The target was a DUF3263 domain-containing protein from Segniliparus rotundus, modelled with the sequence: MIAGMKNAFGLDPLSADRLAFERLWFKTGAGKESAIRARFGESPVAYFQALNRLLDDPAAYRADPVLVKRLRRLRSARERVRRAA

The starting binder was an antibody Fv with the sequence: VH: EVQLQQFGAELVKPGASVKISCKASGYTFADYFMDWVKQSHGKSLEWIGDILPDDGYAVYNQKFKGKATLTVDKSSSTAYMELRSLTSEDTAIYYCARDHDPDGSHWGQGTSVTVSS VL: DIVMTQSPSSLSVSAGEKVTMSCKSSQSPNPSTGKNLLLAWYQQKPGQPPKLLISGVDYRESGVPDRFTGSGSGTDFTLTISSVQAEDLAVYYCQNEDTDVYTFGAGTKLELK

Co-folded model of the target and the binder:
């Protein structure tokens, strides 16, 4: 089996799993960092860096346009707050 | 089959408001963004904003804040756009669209709004 | 605000010819995030609403003929029609697909001789 084989939308398995995780945890902040470590074996910093790159991937948008648009808007809102501080 | 039904024409006076509708069928209305697009004669398309019926939260192009208000009625699967304080610059065709989705691109036929004295 | 500049404004070609049209964005990619510009192409035939042809720069939407190809990177993007057919008479618009503001180009009108 070829590691990293992409799905019908052009997403590798890890990227598809990040979207699946966000569908469960999008509106819930409590315990998310622990769940990230448990599911991905990643630090929250590394996870969110990867998620940010994924949000700009057209394949991610095609796979779940509503989730990706909501997450992109959340990211933009956080950037505006950071710049204003 | 996904369908977005718009009515074809509204003639309105300057200073008035108009509320145009977009009735959706063939899909779960609450689950997809509805976009609104303006097309003036001889000009390009302008994105007005979108709304997700699930939470009723609208996001606007800055140019249209104060001009357009987007709402939904989930019980009738209908999206609405109200344009206020109409001027001749508001004369255009206004489309609703459910676009950039996995099952394709779906546009209404447009409502022609004419602002004349 | 992002400006999308299309050229040429119109093209007049014979059936079977190859057509290339350009779209340029005023927004540059952000090198620190690796973010690439995302771009869509629309076809609008007379009396019809716009129809999405290409998303994500080069992804051909379902039902769009193979003769339509999107390409580009950075700020420069191209729509190519490899062999124009009579049914391709339309205005073609590009649109940036960035997160907060969707901006359309002014369009390229394709006419047949």
């Amino acid at each position: 089996m070829i590691a990293g084989m992409k799905n019908a939308f052009g997403l590798d398995p890890l990227s598809a799993d990040r979207l699946a995780f966000e569908r469960l945890w999008f509106k819930t902040g409590a315990g998310k960092e622990s769940a990230i470590r448990a599911r991905f074996g990643e630090s929250p910093v590394a996870y969110f860096q990867a998620l940010n790159r994924l949000l700009d991937d057209p394949a991610a948008y095609r796979a779940d346009p509503v989730l990706v648009k909501r997450l992109r808007r959340l990211r933009s809102a956080r950037e505006r707050v950071r710049r204003a501080a | 089959e996904v369908q977005l039904q718009q009515f074809g024409a509204e003639l309105v006076k300057p200073g008035a408001s108009v509320k145009i509708s977009c009735k959706a069928s063939g899909y779960t209305f609450a689950d997809y963004f509805m976009d609104w697009v303006k097309q003036s004669h001889g000009k390009s398309l302008e994105w007005i904003g979108d709304i997700l019926p699930d939470d009723g939260y609208a996001v606007y192009n800055q140019k249209f804040k104060g001009k357009a208000t987007l709402t939904v009625d989930k019980s009738s699967s209908t999206a609405y756009m109200e344009l206020r304080s109409l001027t001749s610059e508001d004369t255009a065709i206004y489309y609703c669209a459910r676009d950039h989705d996995p099952d394709g691109s779906h546009w209404g036929q447009g409502t022609s709004v004419t602002v004349s004295s | 605000d992002i400006v999308m500049t299309q050229s040429p404004s119109s093209l007049s070609v014979s059936a079977g010819e190859k057509v290339t049209m350009s779209c340029k964005s005023s927004q540059s990619p952000n090198p620190s995030t690796g973010k690439n510009l995302l771009l869509a192409w629309y076809q609008q035939k007379p009396g019809q609403p716009p129809k999405l042809l290409i998303s994500g720069v080069d992804y051909r939407e379902s039902g769009v003929p193979d003769r339509f190809t999107g390409s580009g990177s950075g700020t420069d993007f191209t729509l190519t029609i490899s062999s124009v057919q009579a049914e391709d008479l339309a205005v073609y618009y590009c649109q940036n697909e960035d997160t907060d503001v969707y901006t359309f180009g002014a369009g390229t009108k394709l006419e047949l001789k």

The site was a largely helical surface on which the nonpolar and aromatic residues P58, Y61, P65 and V66 lay alongside the basic residues R62, K69, R70 and R73. Binder residues are marked HC (heavy chain) or LC (light chain), and target residues carry no prefix. Numbering is sequential along each chain. Each mutant was made from and compared with the template, the best design up to that point. All structures and effects on binding came from a computational model, and none was measured.

## Mutant 1: HC F33W and HC L52V

Pairing HC F33W with HC L52V made the Fv less likely to bind, by the model. In the template, HC F33 in CDR-H1 lay against V66 and K69, and HC L52 in CDR-H2 against V66 and R70. Enlarging one side chain while shortening the other may have spoiled the fit around V66, but the mutant could not be placed reliably on the target.

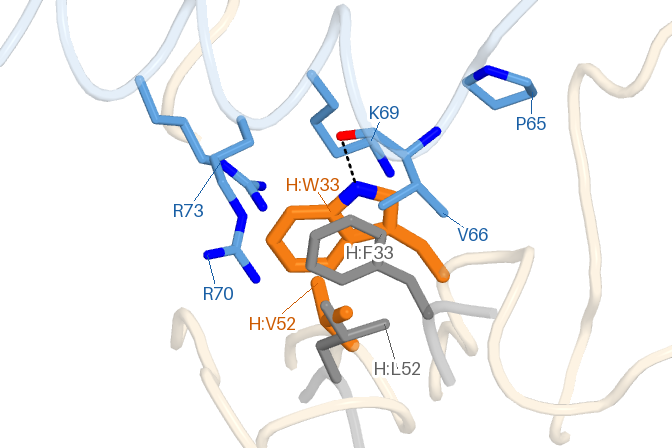
HC F33W and HC L52V near V66, K69 and R70, with old side chains in gray, new ones in orange and target residues in blue. These views use one predicted model apiece and draw its polar contacts as dashes; the text counts only contacts that most of the models share.

## Mutant 2: HC D55R and LC T99L

With HC D55R and LC T99L, the model found binding far less likely. HC D55 had formed a salt bridge with R70, whereas LC T99 only grazed R72, R73 and S76. No dependable complex emerged. Repulsion between the new arginine and R70 was a plausible cause, although the replacements were not separated.

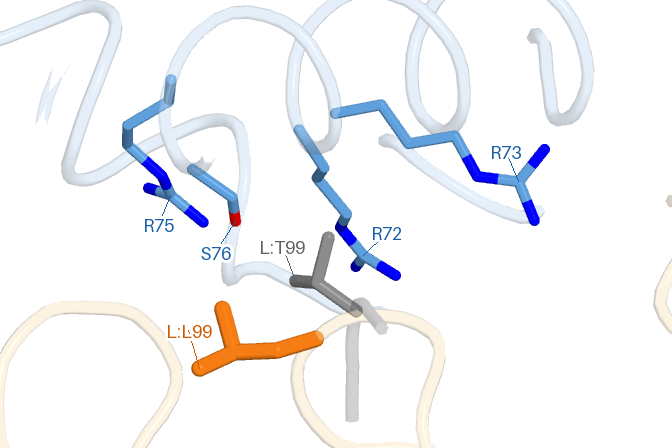
LC T99L near R72, R73 and S76, with the mutant superimposed on the template's pose.

## Mutant 3: HC F33Y

HC F33Y left the predicted likelihood of binding about the same and was not kept. Tyrosine contacted V66 and K69 as phenylalanine had, suggesting that the ring did the work and the hydroxyl added little.

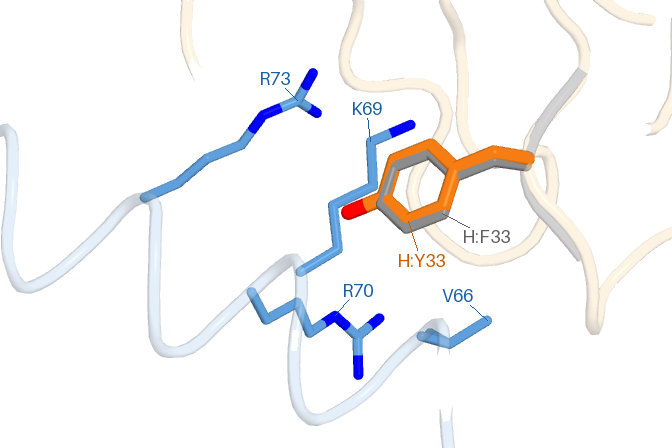
HC F33Y beside V66, K69, R70 and R73.

## Mutant 4: HC F33M, HC V59Q and LC G56L

The mutant carrying HC F33M, HC V59Q and LC G56L was much less likely to bind, according to the model. It gave up the ring against V66 and K69, put a polar side chain where valine had met R73, and added bulk where glycine had brushed P58. Its placement was uncertain, and any of the three could have been responsible.

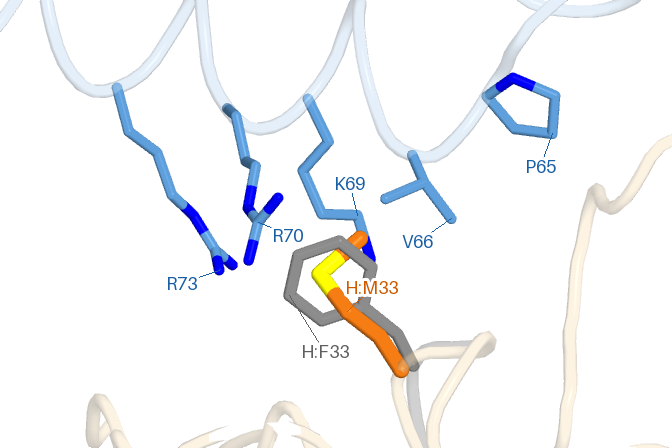
HC F33M near V66 and K69, with the mutant overlaid on the template's pose.

## Mutant 5: LC Y59D

LC Y59D alone sharply lowered the modelled likelihood of binding. This CDR-L2 tyrosine had rested against R62. Although aspartate can pair with arginine, no convincing complex was obtained, so the reach and broad face of the ring probably mattered more here than an opposite charge.

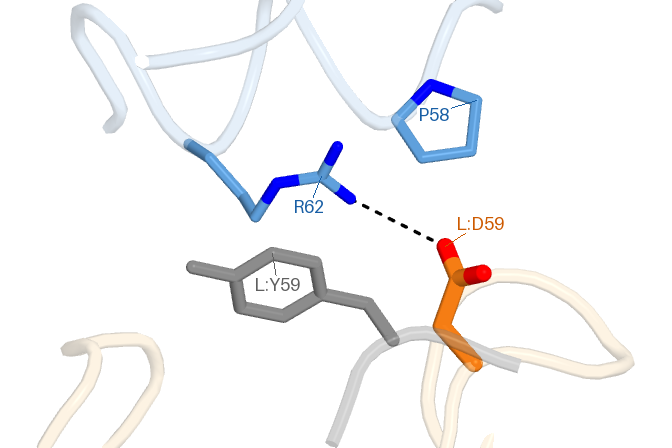
LC Y59D with P58 and R62.

## Mutant 6: HC L52Y

The model judged the HC L52Y mutant more likely to bind, and it became the template. Tyrosine kept leucine's partners, V66 and R70. The gain may have reflected a better fit, since an aromatic ring offers a flat surface to both a valine and an arginine side chain.

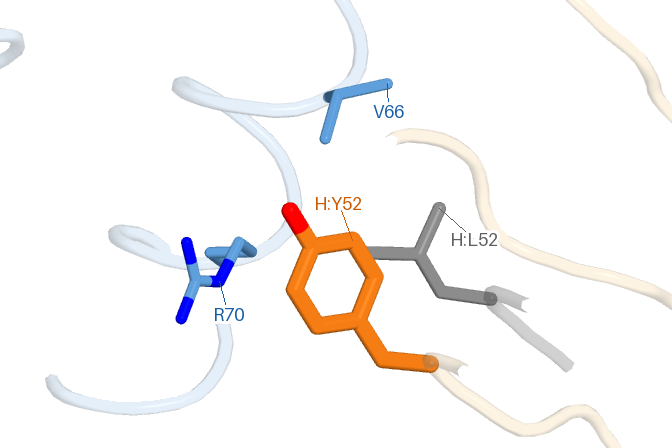
HC L52Y beside V66 and R70.

## Mutant 7: HC D50E, HC H100W and LC L38F

Together, HC D50E, HC H100W and LC L38F made binding far less likely in the model. HC D50 had formed salt bridges with K69 and R73, HC H100 had contacted Y61, and LC L38 had met P58. All three side chains grew and may have crowded the interface, but there was no trustworthy structure to show where.

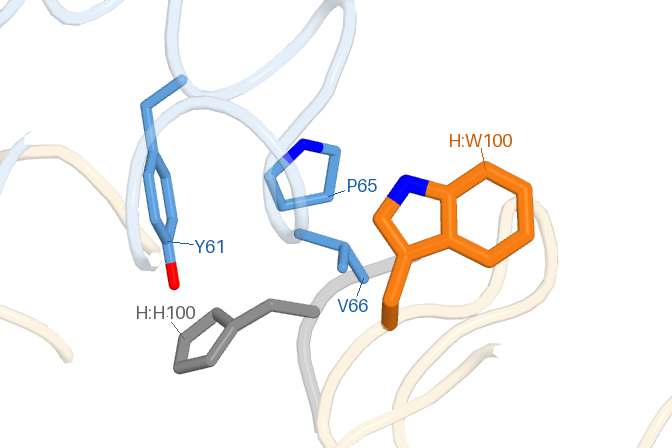
HC H100W near Y61, P65 and V66, with the mutant placed in the template's pose.

## Mutant 8: LC P29Y and LC L38F

The CDR-L1 replacements LC P29Y and LC L38F raised the predicted likelihood of binding, and both were carried forward. Where leucine had reached only P58, LC F38 contacted D56, D57, P58, Y61 and R72, and the backbone of LC D98 gained a hydrogen bond to R72. LC position 29 had no lasting target contact before or after. Fuller packing by the phenyl ring was the simplest explanation, though removing the proline could also have reshaped the loop.

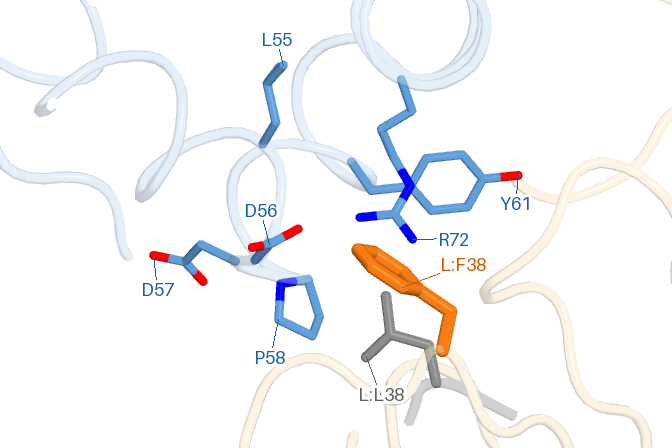
LC L38F among D56, D57, P58, Y61 and R72.

## Mutant 9: HC D54E, HC Y57M and LC P31R

Adding HC D54E, HC Y57M and LC P31R gave an Fv more likely to bind, by the model, and all three entered the template. HC D54, initially paired with R70, had by now lost that contact, and the longer glutamate formed salt bridges with both K27 and R70. HC position 57 engaged the target with neither side chain.

Unlike the proline it replaced, LC R31 reached the target, pairing with E79 and lying against R75 despite their like charges. Nearby, LC N30 and LC S32 gained hydrogen bonds with D56. The improvement could have come from either chain or both.

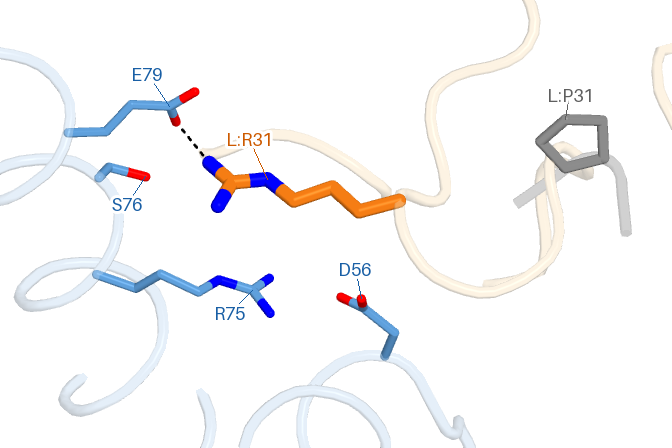
LC P31R near D56, R75 and E79, with the previous binder superimposed on the new pose.

## Mutant 10: HC D55P, LC G34S and LC Y102R

Predicted binding became far less likely with HC D55P, LC G34S and LC Y102R. Proline removed the salt bridge from HC position 55 to R70, and the new serine only skimmed D56 and P58. LC Y102 had lain against K69, whereas the arginine sat near the similarly charged R73 in a different binding arrangement. Losing an acid and adding a base probably both suited this basic surface poorly.

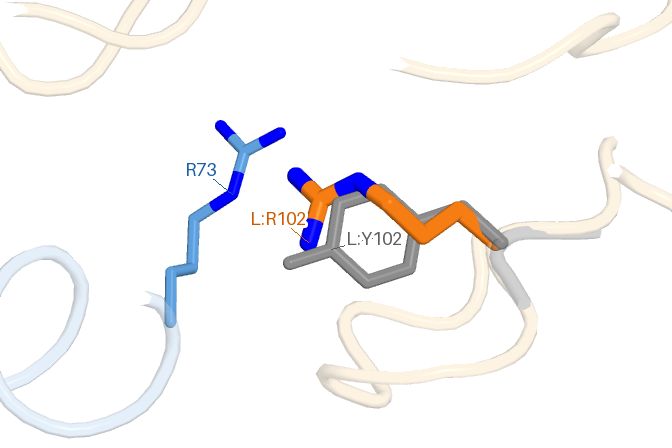
LC Y102R near R73, with the template overlaid on the new pose.

## Mutant 11: HC D55P

On its own, HC D55P left the Fv much less likely to bind in the model. The salt bridge from HC D55 to R70 disappeared, the binder shifted, HC E54 lost K27 and R70, and HC F33 traded R70 for R73. A new pairing of LC D98 with R72 evidently did not compensate. Either the missing charge or proline's constraint on the backbone could have dislodged CDR-H2.

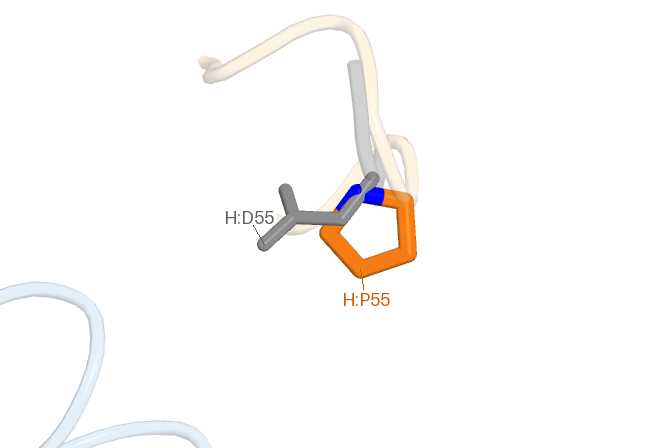
HC D55P, with the template laid over the new pose and no target residue near enough to be drawn.

## Mutant 12: HC D55P and HC G56I

When HC D55P was joined by HC G56I, the model rated binding less likely. Neither new residue held a target contact. The salt bridges from HC positions 54 and 55 were again lost, as was the backbone hydrogen bond from LC S32 to D56, while HC Y32 gained contact with V66. The penalty was milder than for proline alone, for reasons the contacts did not make clear.

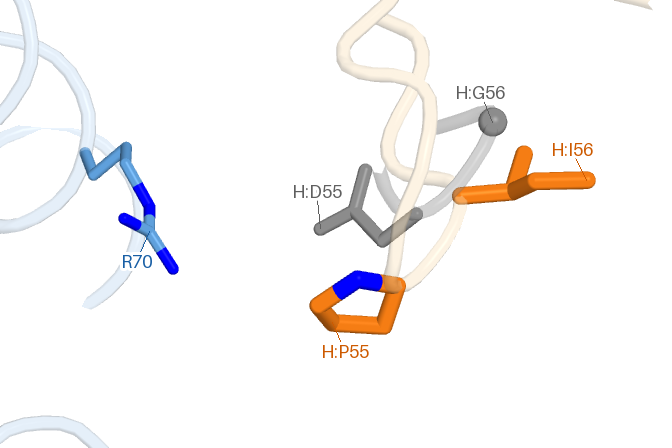
HC D55P and HC G56I with R70.

## Mutant 13: HC D55P, LC L37N and LC T99F

A mutant combining HC D55P, LC L37N and LC T99F was computed to be far less likely to bind. Asparagine retained little of leucine's packing against P58, and phenylalanine, like threonine, scarcely reached R72. The binder moved, gaining a salt bridge from LC D100 to R80 but losing those from HC positions 54 and 55. The proline alone could have accounted for a decline this large.

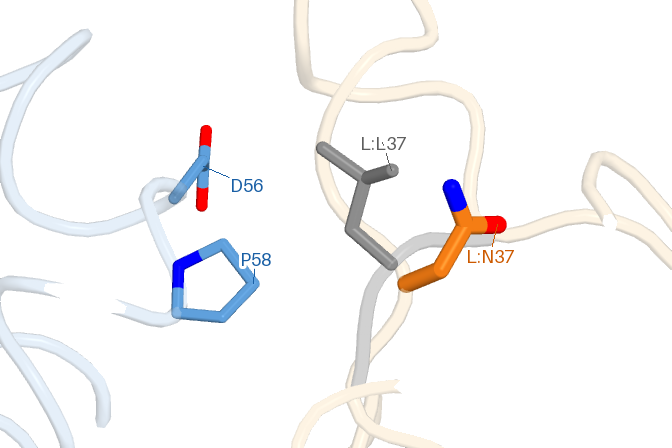
LC L37N beside D56 and P58.

## Mutant 14: HC F33P

HC F33P greatly reduced the likelihood of binding, by the model. In this template the phenyl ring touched V66, K69 and R70, of which proline kept only V66. The binder shifted and made new contacts with R73, but HC D50 lost K69, HC Y52 lost V66 and HC E54 lost R70. The ring thus appeared to help hold its neighbours in register.

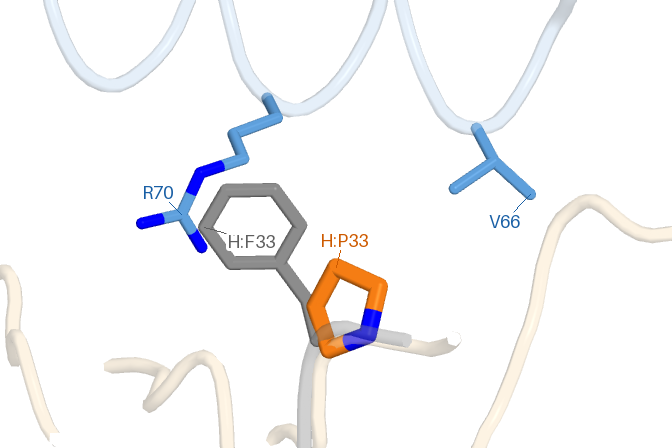
HC F33P near V66 and R70, with the template superimposed on the new pose.

## Mutant 15: HC D55P and LC Y102R

The model considered HC D55P with LC Y102R far less likely to bind than the template. In the displaced complex, HC position 55 met V81 instead of R70, and HC F33 left V66, K69 and R70 for R73 and L74. LC position 102 exchanged its contact with K69 for a potentially repulsive one with R73, although its share of the loss could not be separated from the proline's.

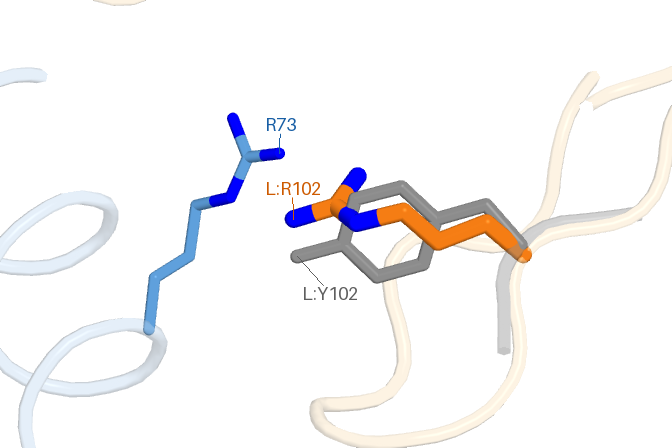
LC Y102R beside R73, with the template placed in the new pose.

## Mutant 16: HC H100L

With HC H100L in CDR-H3, binding was predicted to be less likely. Leucine kept histidine's contact with Y61 and added P65, V66 and K69, while HC D99 gained a salt bridge to K69 and LC E97 a hydrogen bond to Y61. These gains did not explain the outcome, though a polar ring may have suited the charged surroundings better.

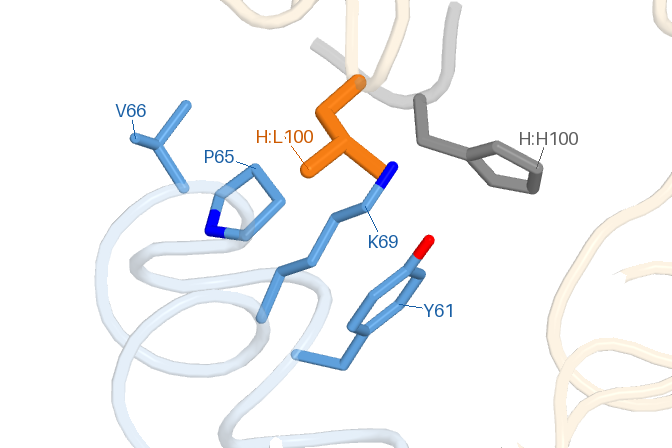
HC H100L among Y61, P65, V66 and K69.

## Mutant 17: HC H100F and LC N30H

HC H100F and LC N30H together lowered the modelled likelihood of binding. Phenylalanine made the same wider contacts as leucine had. LC H30 stayed against D56 but lacked asparagine's hydrogen bond to its backbone, and the salt bridges from LC R31 to E79 and HC D35 to K69 were lost. Extra nonpolar contact seemed a poor exchange for these polar links.

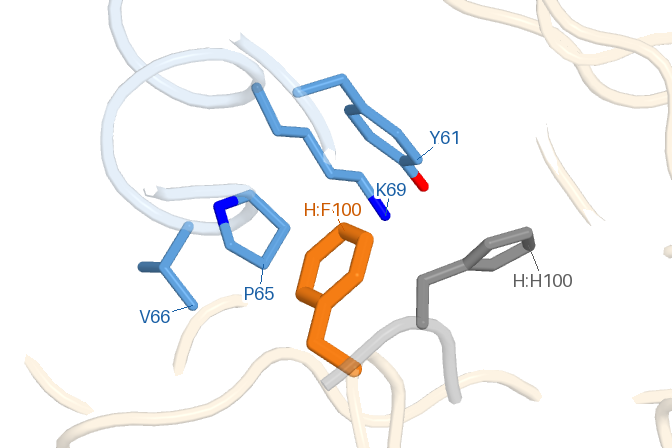
HC H100F with Y61, P65, V66 and K69.

## Mutant 18: LC L37Y and LC D100N

The Fv bearing LC L37Y and LC D100N was less likely to bind, by the model. Tyrosine preserved the contact with P58. LC D100 had hydrogen-bonded to S76 and, through its backbone, to R73, but asparagine hardly touched either. Hydrogen bonds from LC N30 and LC S32 to D56 were also lost. Removing a charge near R73, enlarging a CDR-L1 side chain, or both may have been to blame.

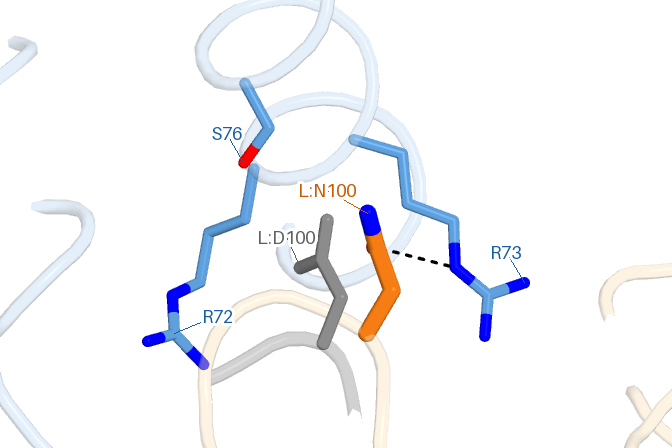
LC D100N near R72, R73 and S76.

## The resulting design and the preferences of the site

The best design overall was mutant 9, with the sequence: VH: EVQLQQFGAELVKPGASVKISCKASGYTFADYFMDWVKQSHGKSLEWIGDIYPEDGMAVYNQKFKGKATLTVDKSSSTAYMELRSLTSEDTAIYYCARDHDPDGSHWGQGTSVTVSS VL: DIVMTQSPSSLSVSAGEKVTMSCKSSQSYNRSTGKNLFLAWYQQKPGQPPKLLISGVDYRESGVPDRFTGSGSGTDFTLTISSVQAEDLAVYYCQNEDTDVYTFGAGTKLELK

It carried HC L52Y, HC D54E, HC Y57M, LC P29Y, LC P31R and LC L38F. By the model it was far more likely to bind than the starting Fv, although its interface was predicted with only moderate confidence.

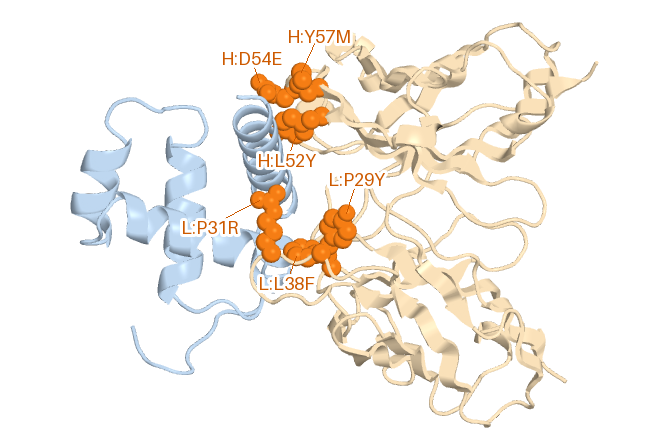
The final complex, with the target in pale blue, the binder in pale orange and side chains that differ from the start as orange spheres.

The predictions favored aromatic packing flanked by acidic side chains. On the heavy chain, this meant phenylalanine or tyrosine at HC 33 and tyrosine at HC 52 against V66, with HC D35, HC D50, HC E54 and HC D55 meeting the charges of K27, K69, R70 and R73. On the light chain, the preferred design placed LC F38 against P58 and Y61, LC Y59 against R62 and LC Y102 against K69. Polar links completed the interface, from LC N30 and LC S32 to D56, LC R31 to E79, and LC D100 to R73 and S76, although these positions were changed only in combination or not at all.

The predictions most clearly disfavored proline at HC 33 or HC 55, aspartate at LC 59, and leucine in place of HC H100. Mutants with arginine at HC 55 or LC 102, facing the basic patch, also fared badly, whereas the one added arginine that was retained had an acidic partner. Additional contacts alone did not make predicted binding more likely, and the favored design combined its packing with an intact set of salt bridges around K69 and R70.